Student: The target is a LuxR C-terminal-related transcriptional regulator from Streptomyces.

Target sequence: MSRPGGRLTAHQLDLLRRFAAGETIQQIAVRDRVAASNVGKTAARLRARLGAKSLPHAVDIGHRLGLLGDER

Starting nanobody: QVQLQESGGGLVQAGGSLRLSCTASGRTDDIDTEGWFRQAPGKEREFVATVFIRNGDTDYADSVKGRFTISRDNAKNTVYLQMNSLKPEDTAVYYCAAFSLRDPYGGEAYIYWGQGTQVTVSS

The two are predicted to dock like this:
């Protein structure tokens, strides 16, 4: 259990794609009518699943593995 | 559901070659993408190479283009990374990764990471 990975929920994938499109935690929180801290917690779990230490790093990993919906 | 096991790491002199293997077991029919990432001490895990299983497309980090080749043996459920012209800056733990997306509407997806294999390139 020491390695990252696991299930990525539809919400986590959606969030990753929105970050890739340039949305911020605050913008997502306002648009989805949820607390920014909740978006931040979901982003942290997404980063942990991807083994990323920052959101830009998570977006790059997502792009490289084909998680962003732009199929190759 | 999927287990990834890397092998082939070791110590090699600069200019040398090494071939990493990553064997997938379990529900391997669901894998859409496989790849290699690496992490040097104190650094972020960085992309090295991917292969997209459906169409065979590959992608490489700029730092390894022309030196590294990713390939797959479908019969063995194994992806390889052939590393040529190795440099000391290639020294890192190399991780195999796999991604599975079952539902285009984002219903279920999985990312898998191996435990890593150390590659050390001495000058």
């Amino acid at each position: 259990m020491s390695r990252p990975g696991g299930r990525l929920t539809a919400h986590q994938l959606d969030l990753l794609r929105r970050f890739a499109a340039g949305e911020t935690i605050q913008q997502i929180a306002v648009r989805d009518r949820v607390a920014a801290s909740n978006v931040g917690k979901t982003a942290a779990r997404l980063r942990a699943r991807l083994g990323a230490k920052s959101l830009p790093h998570a977006v790059d990993i997502g792009h490289r593995l084909g998680l962003l919906g732009d199929e190759r | 559901q999927v287990q990834l096991q890397e092998s082939g790491g070791g110590l090699v002199q600069a200019g040398g070659s090494l071939r990493l293997s990553c064997t997938a077991s379990g529900r391997t029919d669901d894998i859409d993408t496989e790849g290699w990432f690496r992490q040097a001490p104190g650094k972020e895990r960085e992309f090295v190479a991917t292969v997209f299983i459906r169409n065979g497309d590959t992608d490489y980090a700029d730092s390894v283009k022309g030196r590294f080749t990713i390939s797959r043996d479908n019969a063995k459920n194994t992806v390889y990374l052939q590393m040529n012209s190795l440099k000391p800056e290639d020294t890192a733990v190399y991780y195999c990764a796999a991604f599975s997306l079952r539902d285009p509407y984002g219903g279920e997806a999985y990312i898998y990471w191996g435990q890593g294999t150390q590659v050390t390139v001495s000058s």

Tutor: All structures and binding outcomes here are a model's predictions, not laboratory measurements.

Student: Numbering the nanobody sequentially, the first step mutates N to E at position 55 and A to S at position 97. What happens?

Tutor: It ranks worse, so the start remains the working design. In CDR2, N55 hydrogen-bonds to the backbone of the target's R72, while the longer, charged E55 finds no lasting contact. S97 in CDR3 sits closer against the target's L65. The lost bond may be the cost, though neither mutation is isolated.

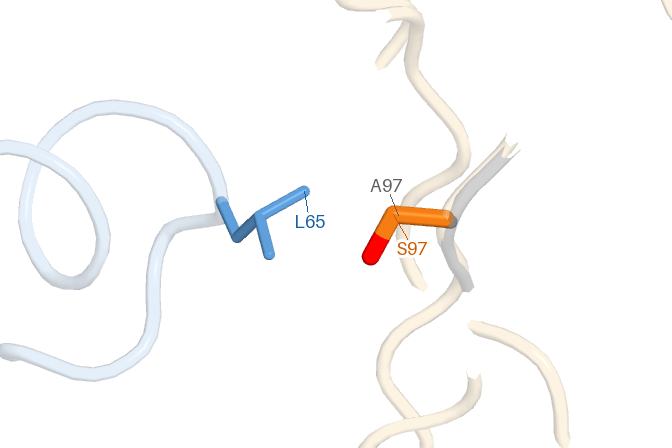
A to S at position 97 beside the target's L65, with the old side chain gray, the new one orange and target residues blue. Here and below, any dashes link polar atoms that lie close in one sampled model; the text counts only contacts that most of the models share.

Student: What about Y to S at position 110?

Tutor: The ranking hardly moves, and Y110 stays. Its ring, in CDR3, lies against the target's R7, whereas serine only grazes G6, R7 and L8. That ring apparently contributes little.

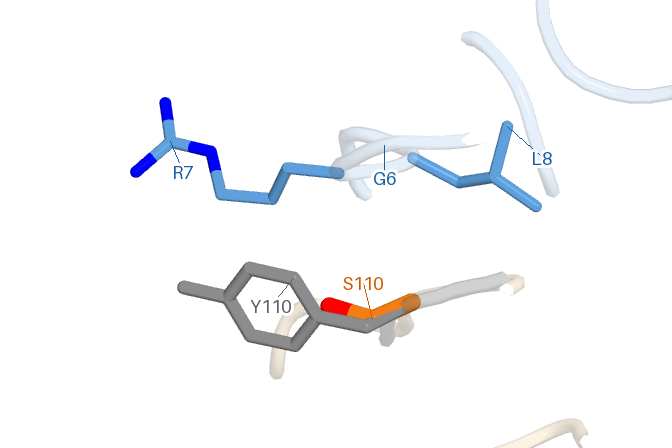
Y to S at position 110, with the target's G6, R7 and L8.

Student: And A to L at position 109?

Tutor: This variant is far less likely to bind, by the model, and is dropped. A109 makes a backbone-to-backbone hydrogen bond with the target's L8. With leucine, the model cannot place the nanobody reliably, perhaps because the larger side chain lacks room among its present neighbors.

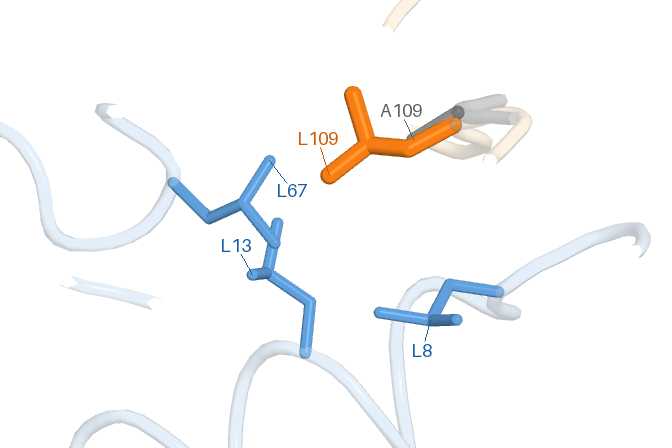
A to L at position 109, with the target's L8, L13 and L67.

Student: Next, A to P at position 97 and Y to M at position 110?

Tutor: They come out about level and are not kept. P97 presses on the target's L65, which alanine only brushes, and M110 touches G6 as well as R7. Meanwhile, the nanobody's framework W113 loses its hydrogen bond to the target's R49 backbone, so gains and losses may cancel.

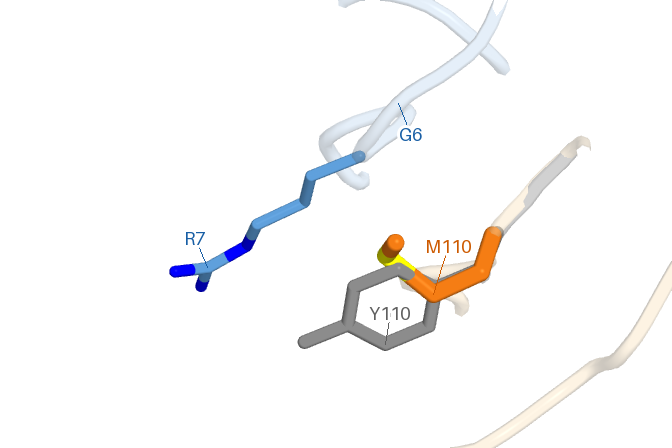
Y to M at position 110, with the target's G6 and R7.

Student: How about T to D at position 58, F to Y at position 99 and I to D at position 111?

Tutor: That ranks far worse, with no dependable binding arrangement. In the working design, T58 has no regular contact, F99 touches the target's L8 and L67, and I111 nestles among G5, L8, R49 and L65 while bonding to the G6 backbone. Putting a charge and a hydroxyl into this largely oily patch is probably costly, but the blame cannot be divided.

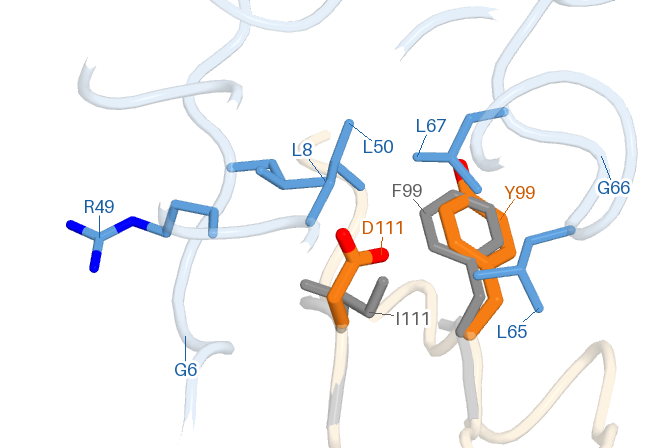
I to D at position 111 and F to Y at position 99, laid onto the earlier pose near the target's L8, L65 and L67.

Student: What of F to Y at position 52, Y to L at position 110 and I to L at position 111?

Tutor: The variant comes out behind in the prediction. F52 in CDR2 covers the target's L65, G66 and R72, but tyrosine only skims R72. L110 still meets the target's R7, and L111 keeps the G6 bond while trading its other packing for L50. The nanobody's E44 gains a hydrogen bond to the target's H57, which apparently cannot offset the lost packing.

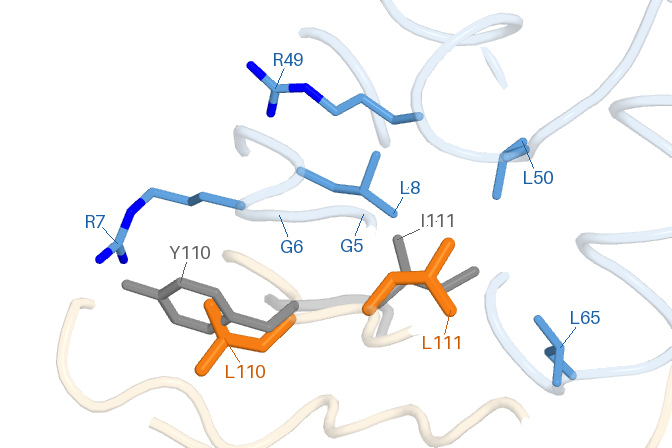
I to L at position 111 and Y to L at position 110, with the target's G6, R7, L8, L50 and L65.

Student: Now N to D at position 55, L to N at position 101 and Y to W at position 110?

Tutor: It falls far behind in the prediction, leaving no trustworthy structure. N55's amide can donate a hydrogen bond to the target's R72 backbone, which a charged aspartate cannot. L101 only brushes the target's L13 and R17, and tryptophan adds bulk beside R7. Any of these could be responsible.

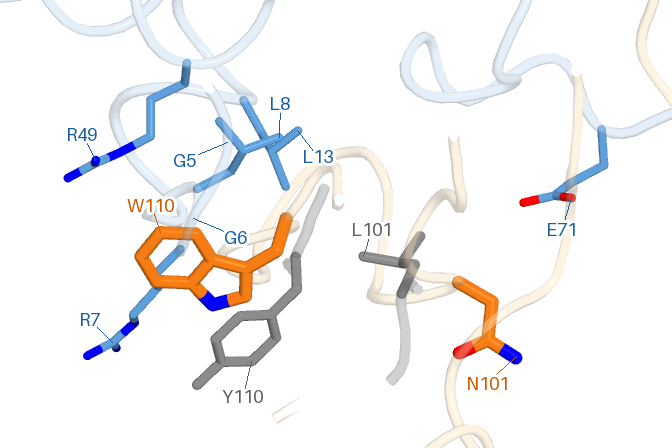
Y to W at position 110 and L to N at position 101, laid onto the earlier pose near the target's R7, L8 and L13.

Student: What does F to L at position 52 do alone?

Tutor: Binding becomes less likely, by the model, so F52 stays. Leucine holds none of the ring's contacts with the target's L65, G66 and R72, and the nanobody's I111 shifts from L65 to L67. Since tyrosine also loses most of that packing, the site seems to suit a flat ring without a hydroxyl.

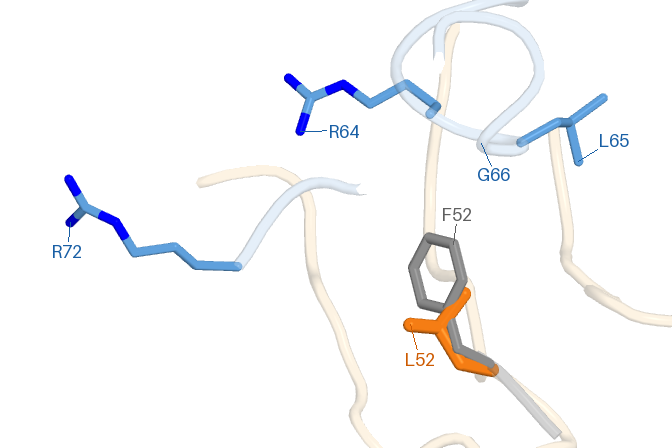
F to L at position 52, with the target's R64, L65, G66 and R72.

Student: And A to P at position 97 by itself?

Tutor: It ranks about the same and is set aside. Proline again gains packing on the target's L65 while the nanobody's W113 loses its bond to R49, so proline alone is enough to cause that exchange.

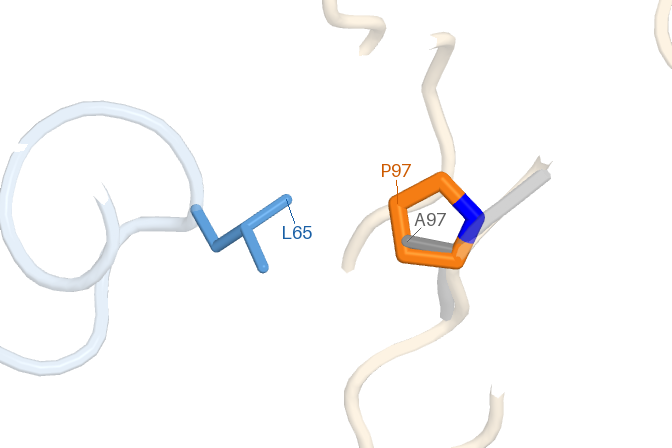
A to P at position 97, with the target's L65.

Student: What about N to D at position 55 with D to N at position 59?

Tutor: The pair ranks far worse, and the model finds no convincing placement. D59 in CDR2 forms salt bridges with the target's R64 and R72, which neutral asparagine cannot, and position 55 again loses its donor. Every variant with an acid at 55 has fallen behind, though always alongside other mutations.

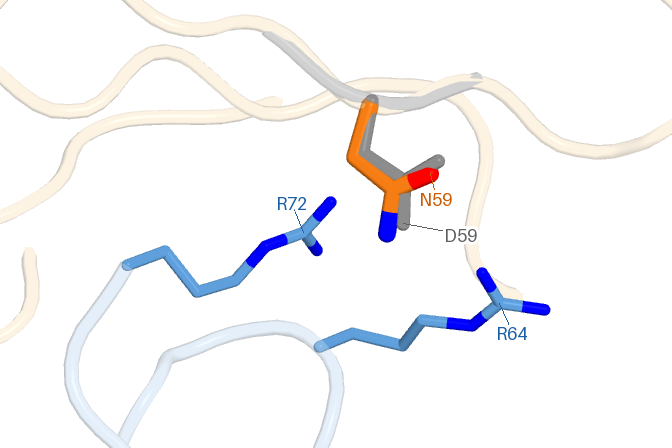
D to N at position 59, laid onto the earlier pose beside the target's R64 and R72.

Student: Then D to M at position 59, A to L at position 109 and Y to H at position 110?

Tutor: By the model, this is far less likely to bind, and its position on the target is uncertain. Methionine removes the charge facing the target's R64 and R72, and histidine replaces the ring on R7. But L109 alone already unsettles this design, so we learn little about the others.

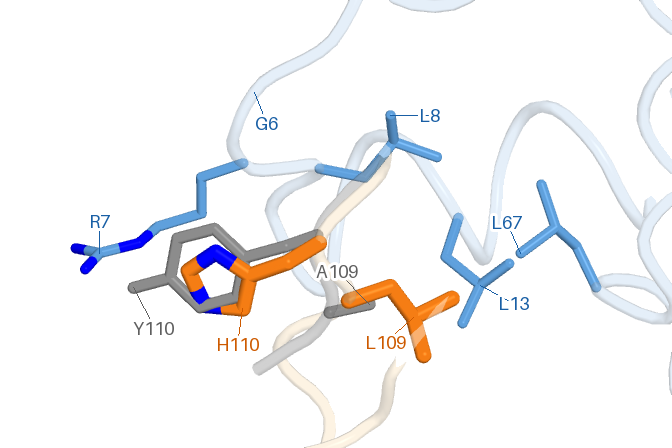
A to L at position 109 and Y to H at position 110, with the target's R7, L8, L13 and L67.

Student: How do T to V at position 50, G to P at position 107 and Y to M at position 110 fare?

Tutor: They come out far behind in the prediction. V50 loses threonine's light touch on the target's L65, P107 loses glycine's on R7 and A10, and the nanobody's F52 leaves G66. M110 meets the target's G6 and R7, and the nanobody's T58 and E108 gain contacts. These small shifts don't explain so large a drop, though proline may restrict the loop's shape.

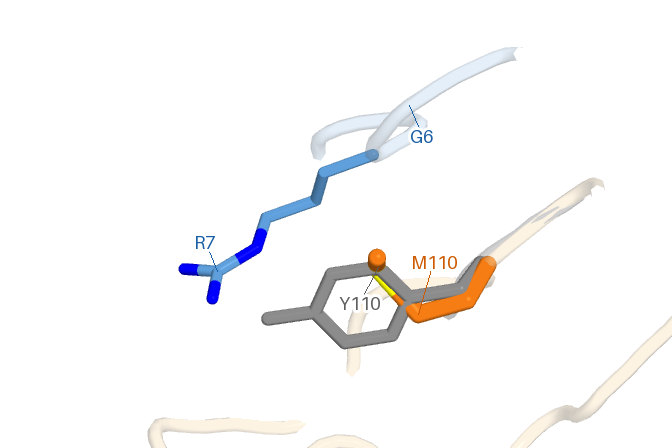
Y to M at position 110, with the target's G6 and R7.

Student: What about F to V at position 99?

Tutor: It ranks better and becomes the working design. Phenylalanine touches the target's L8 and L67, whereas valine touches L65 and L67. The nanobody's I111 also moves onto L67, leaving G5 and L65. A smaller nonpolar side chain may let CDR3 settle more comfortably among these leucines.

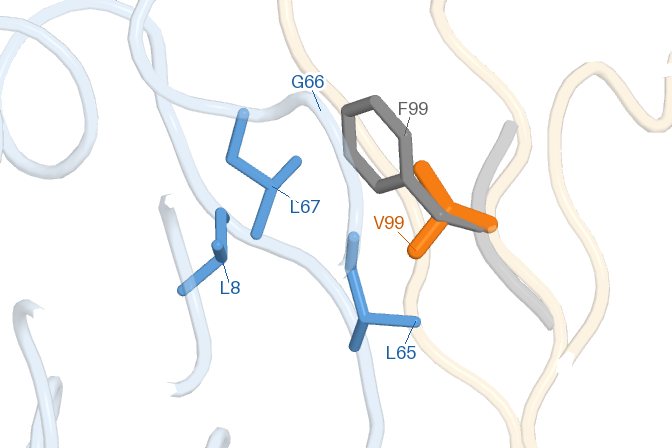
F to V at position 99, with the target's L8, L65, G66 and L67.

Student: From there, T to N at position 33 and G to P at position 106?

Tutor: The prediction is essentially unchanged, and neither is adopted. In CDR1, N33 keeps threonine's hydrogen bond to the target's L65 backbone but not its packing, while the nanobody's A97 closes onto L65. P106 gives up only a faint contact with the target's A10.

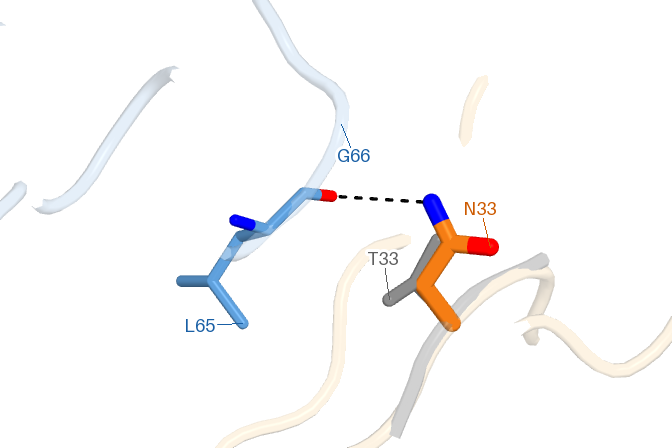
T to N at position 33, with the target's L65 and G66.

Student: And N to S at position 55, D to S at position 57 and Y to D at position 110?

Tutor: This comes out ahead in the prediction, and all are carried forward. N55 by now only grazes the target's R72, and serine's hydroxyl restores the backbone hydrogen bond, although S57 gives up a salt bridge to R72. D110 touches the target's G6 and R7 only lightly, but its charge may ease repulsion between R7 and the nanobody's R102, now close by. No single mutation can claim the gain.

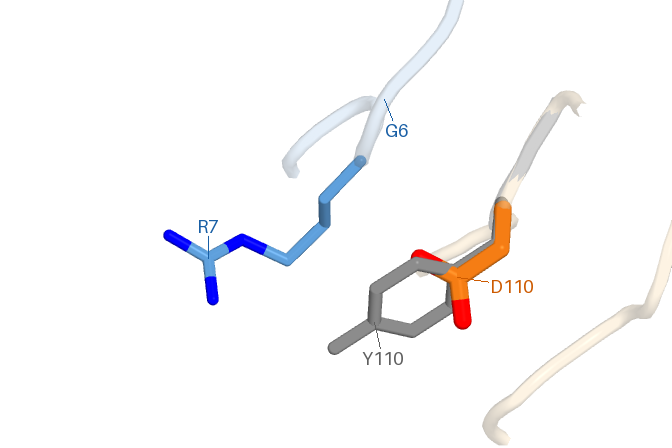
Y to D at position 110, with the target's G6 and R7.

Student: What about E to D at position 108 with A to L at position 109?

Tutor: The model finds this more likely to bind, and both join the working design. The shorter D108 keeps its contacts with the target's R7 and T9 and adds a hydrogen bond to the A10 backbone. L109 retains the L8 backbone bond and packs among the target's L8, L13 and L67. The nanobody's Q115 reaches the target's R3, while T33 loses its bond to L65. Why leucine now fits is uncertain: V99 may have freed space, but positions 108 and 110 have changed too.

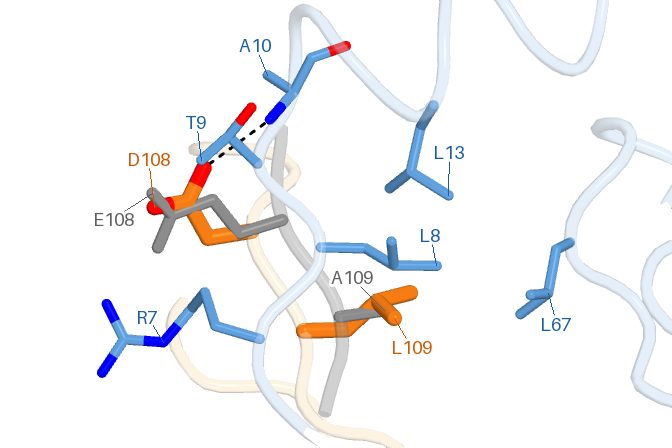
A to L at position 109 and E to D at position 108, with the target's R7, L8, T9, A10, L13 and L67.

Student: Next, T to A at position 58, D to R at position 59 and D to F at position 108?

Tutor: That ranks worse, so the working design stands. Position 58 stays out of contact. R59 loses the salt bridges to the target's R64 and R72, bringing a like charge to that area, and only brushes D70 and E71. F108 keeps the target's R7 but loses T9 and the A10 bond, and the nanobody's I111 leaves L67. Losing either acid could contribute.

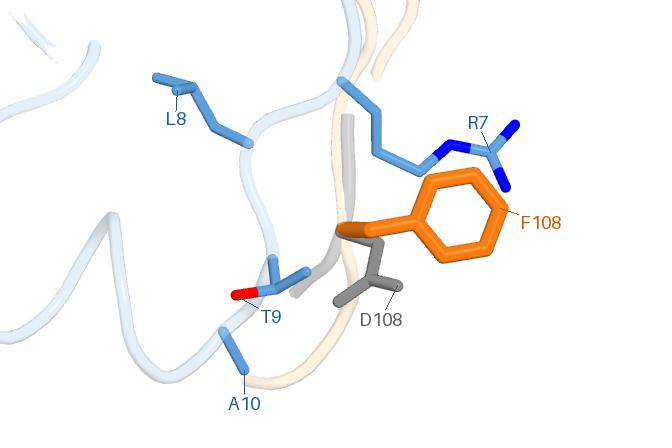
D to F at position 108, with the target's R7, L8, T9 and A10.

Student: And D to G at position 59 alone?

Tutor: It comes out about even, and D59 stays. Glycine loses the salt bridges to the target's R64 and R72, so they appear dispensable here, perhaps because water competes for exposed charges. Earlier drops involving position 59 therefore cannot simply be blamed on losing them.

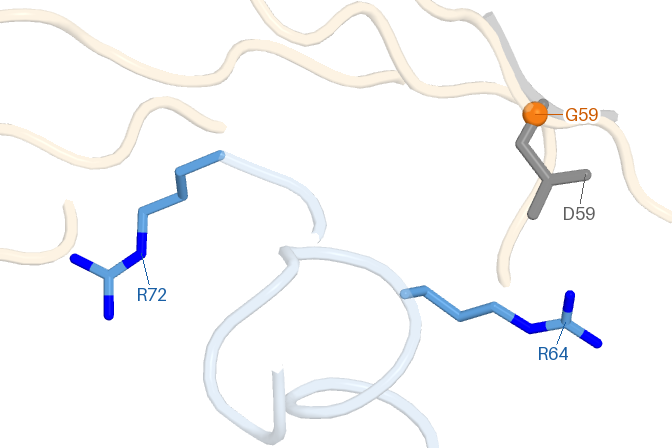
D to G at position 59, with the target's R64 and R72.

Student: What about T to V at position 33, L to D at position 109 and I to L at position 111?

Tutor: It ranks far worse, with no reliable complex predicted. T33 rests on the target's L65, and I111 on G5, L50 and L67; their replacements are fairly mild. A charge at 109, amid the target's L8, L13 and L67, is the likeliest cause, though it is not isolated.

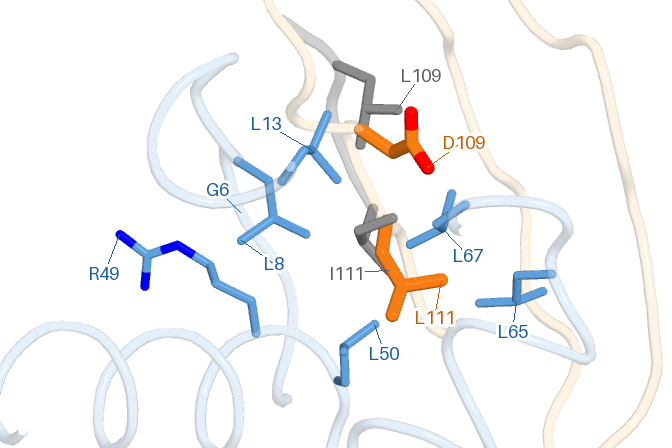
L to D at position 109 and I to L at position 111, laid onto the earlier pose near the target's L8, L13, L50 and L67.

Student: Which design is best overall?

Tutor: The one carrying S55, S57, V99, D108, L109 and D110. It ranks far better than the start, with a confidently predicted interface.

Final nanobody: QVQLQESGGGLVQAGGSLRLSCTASGRTDDIDTEGWFRQAPGKEREFVATVFIRSGSTDYADSVKGRFTISRDNAKNTVYLQMNSLKPEDTAVYYCAAVSLRDPYGGDLDIYWGQGTQVTVSS

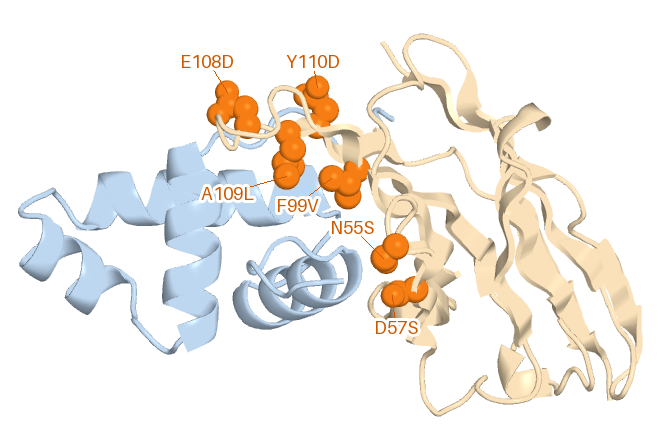
The final complex, with the target pale blue, the nanobody pale orange and side chains that differ from the start as orange spheres.

Student: So what does this target want from a binder?

Tutor: The predictions favor nonpolar side chains against its leucines, held by backbone hydrogen bonds. The nanobody's V99, L109 and I111 together cover the target's L8, L13, L50, L65 and L67, while the backbones of 109 and 111 bond to L8 and G6. Size depends on context: leucine at 109 is favored only in the remodeled loop. The framework's F37, F47 and W113, never varied, add aromatic packing around the target's L50, I61, R64 and L65.

Around that core, the predictions favor phenylalanine at 52, a small hydrogen-bond donor at 55, and aspartates at 108 and 110, with D110 ending in a salt bridge to the target's R7. Position 110 tolerates several side chains, and the charge at 59 is optional. Avoid shrinking F52 to leucine and, on weaker evidence from combined mutations, acids at 55, 109 or 111, arginine at 59, and valine at 50 with proline at 107.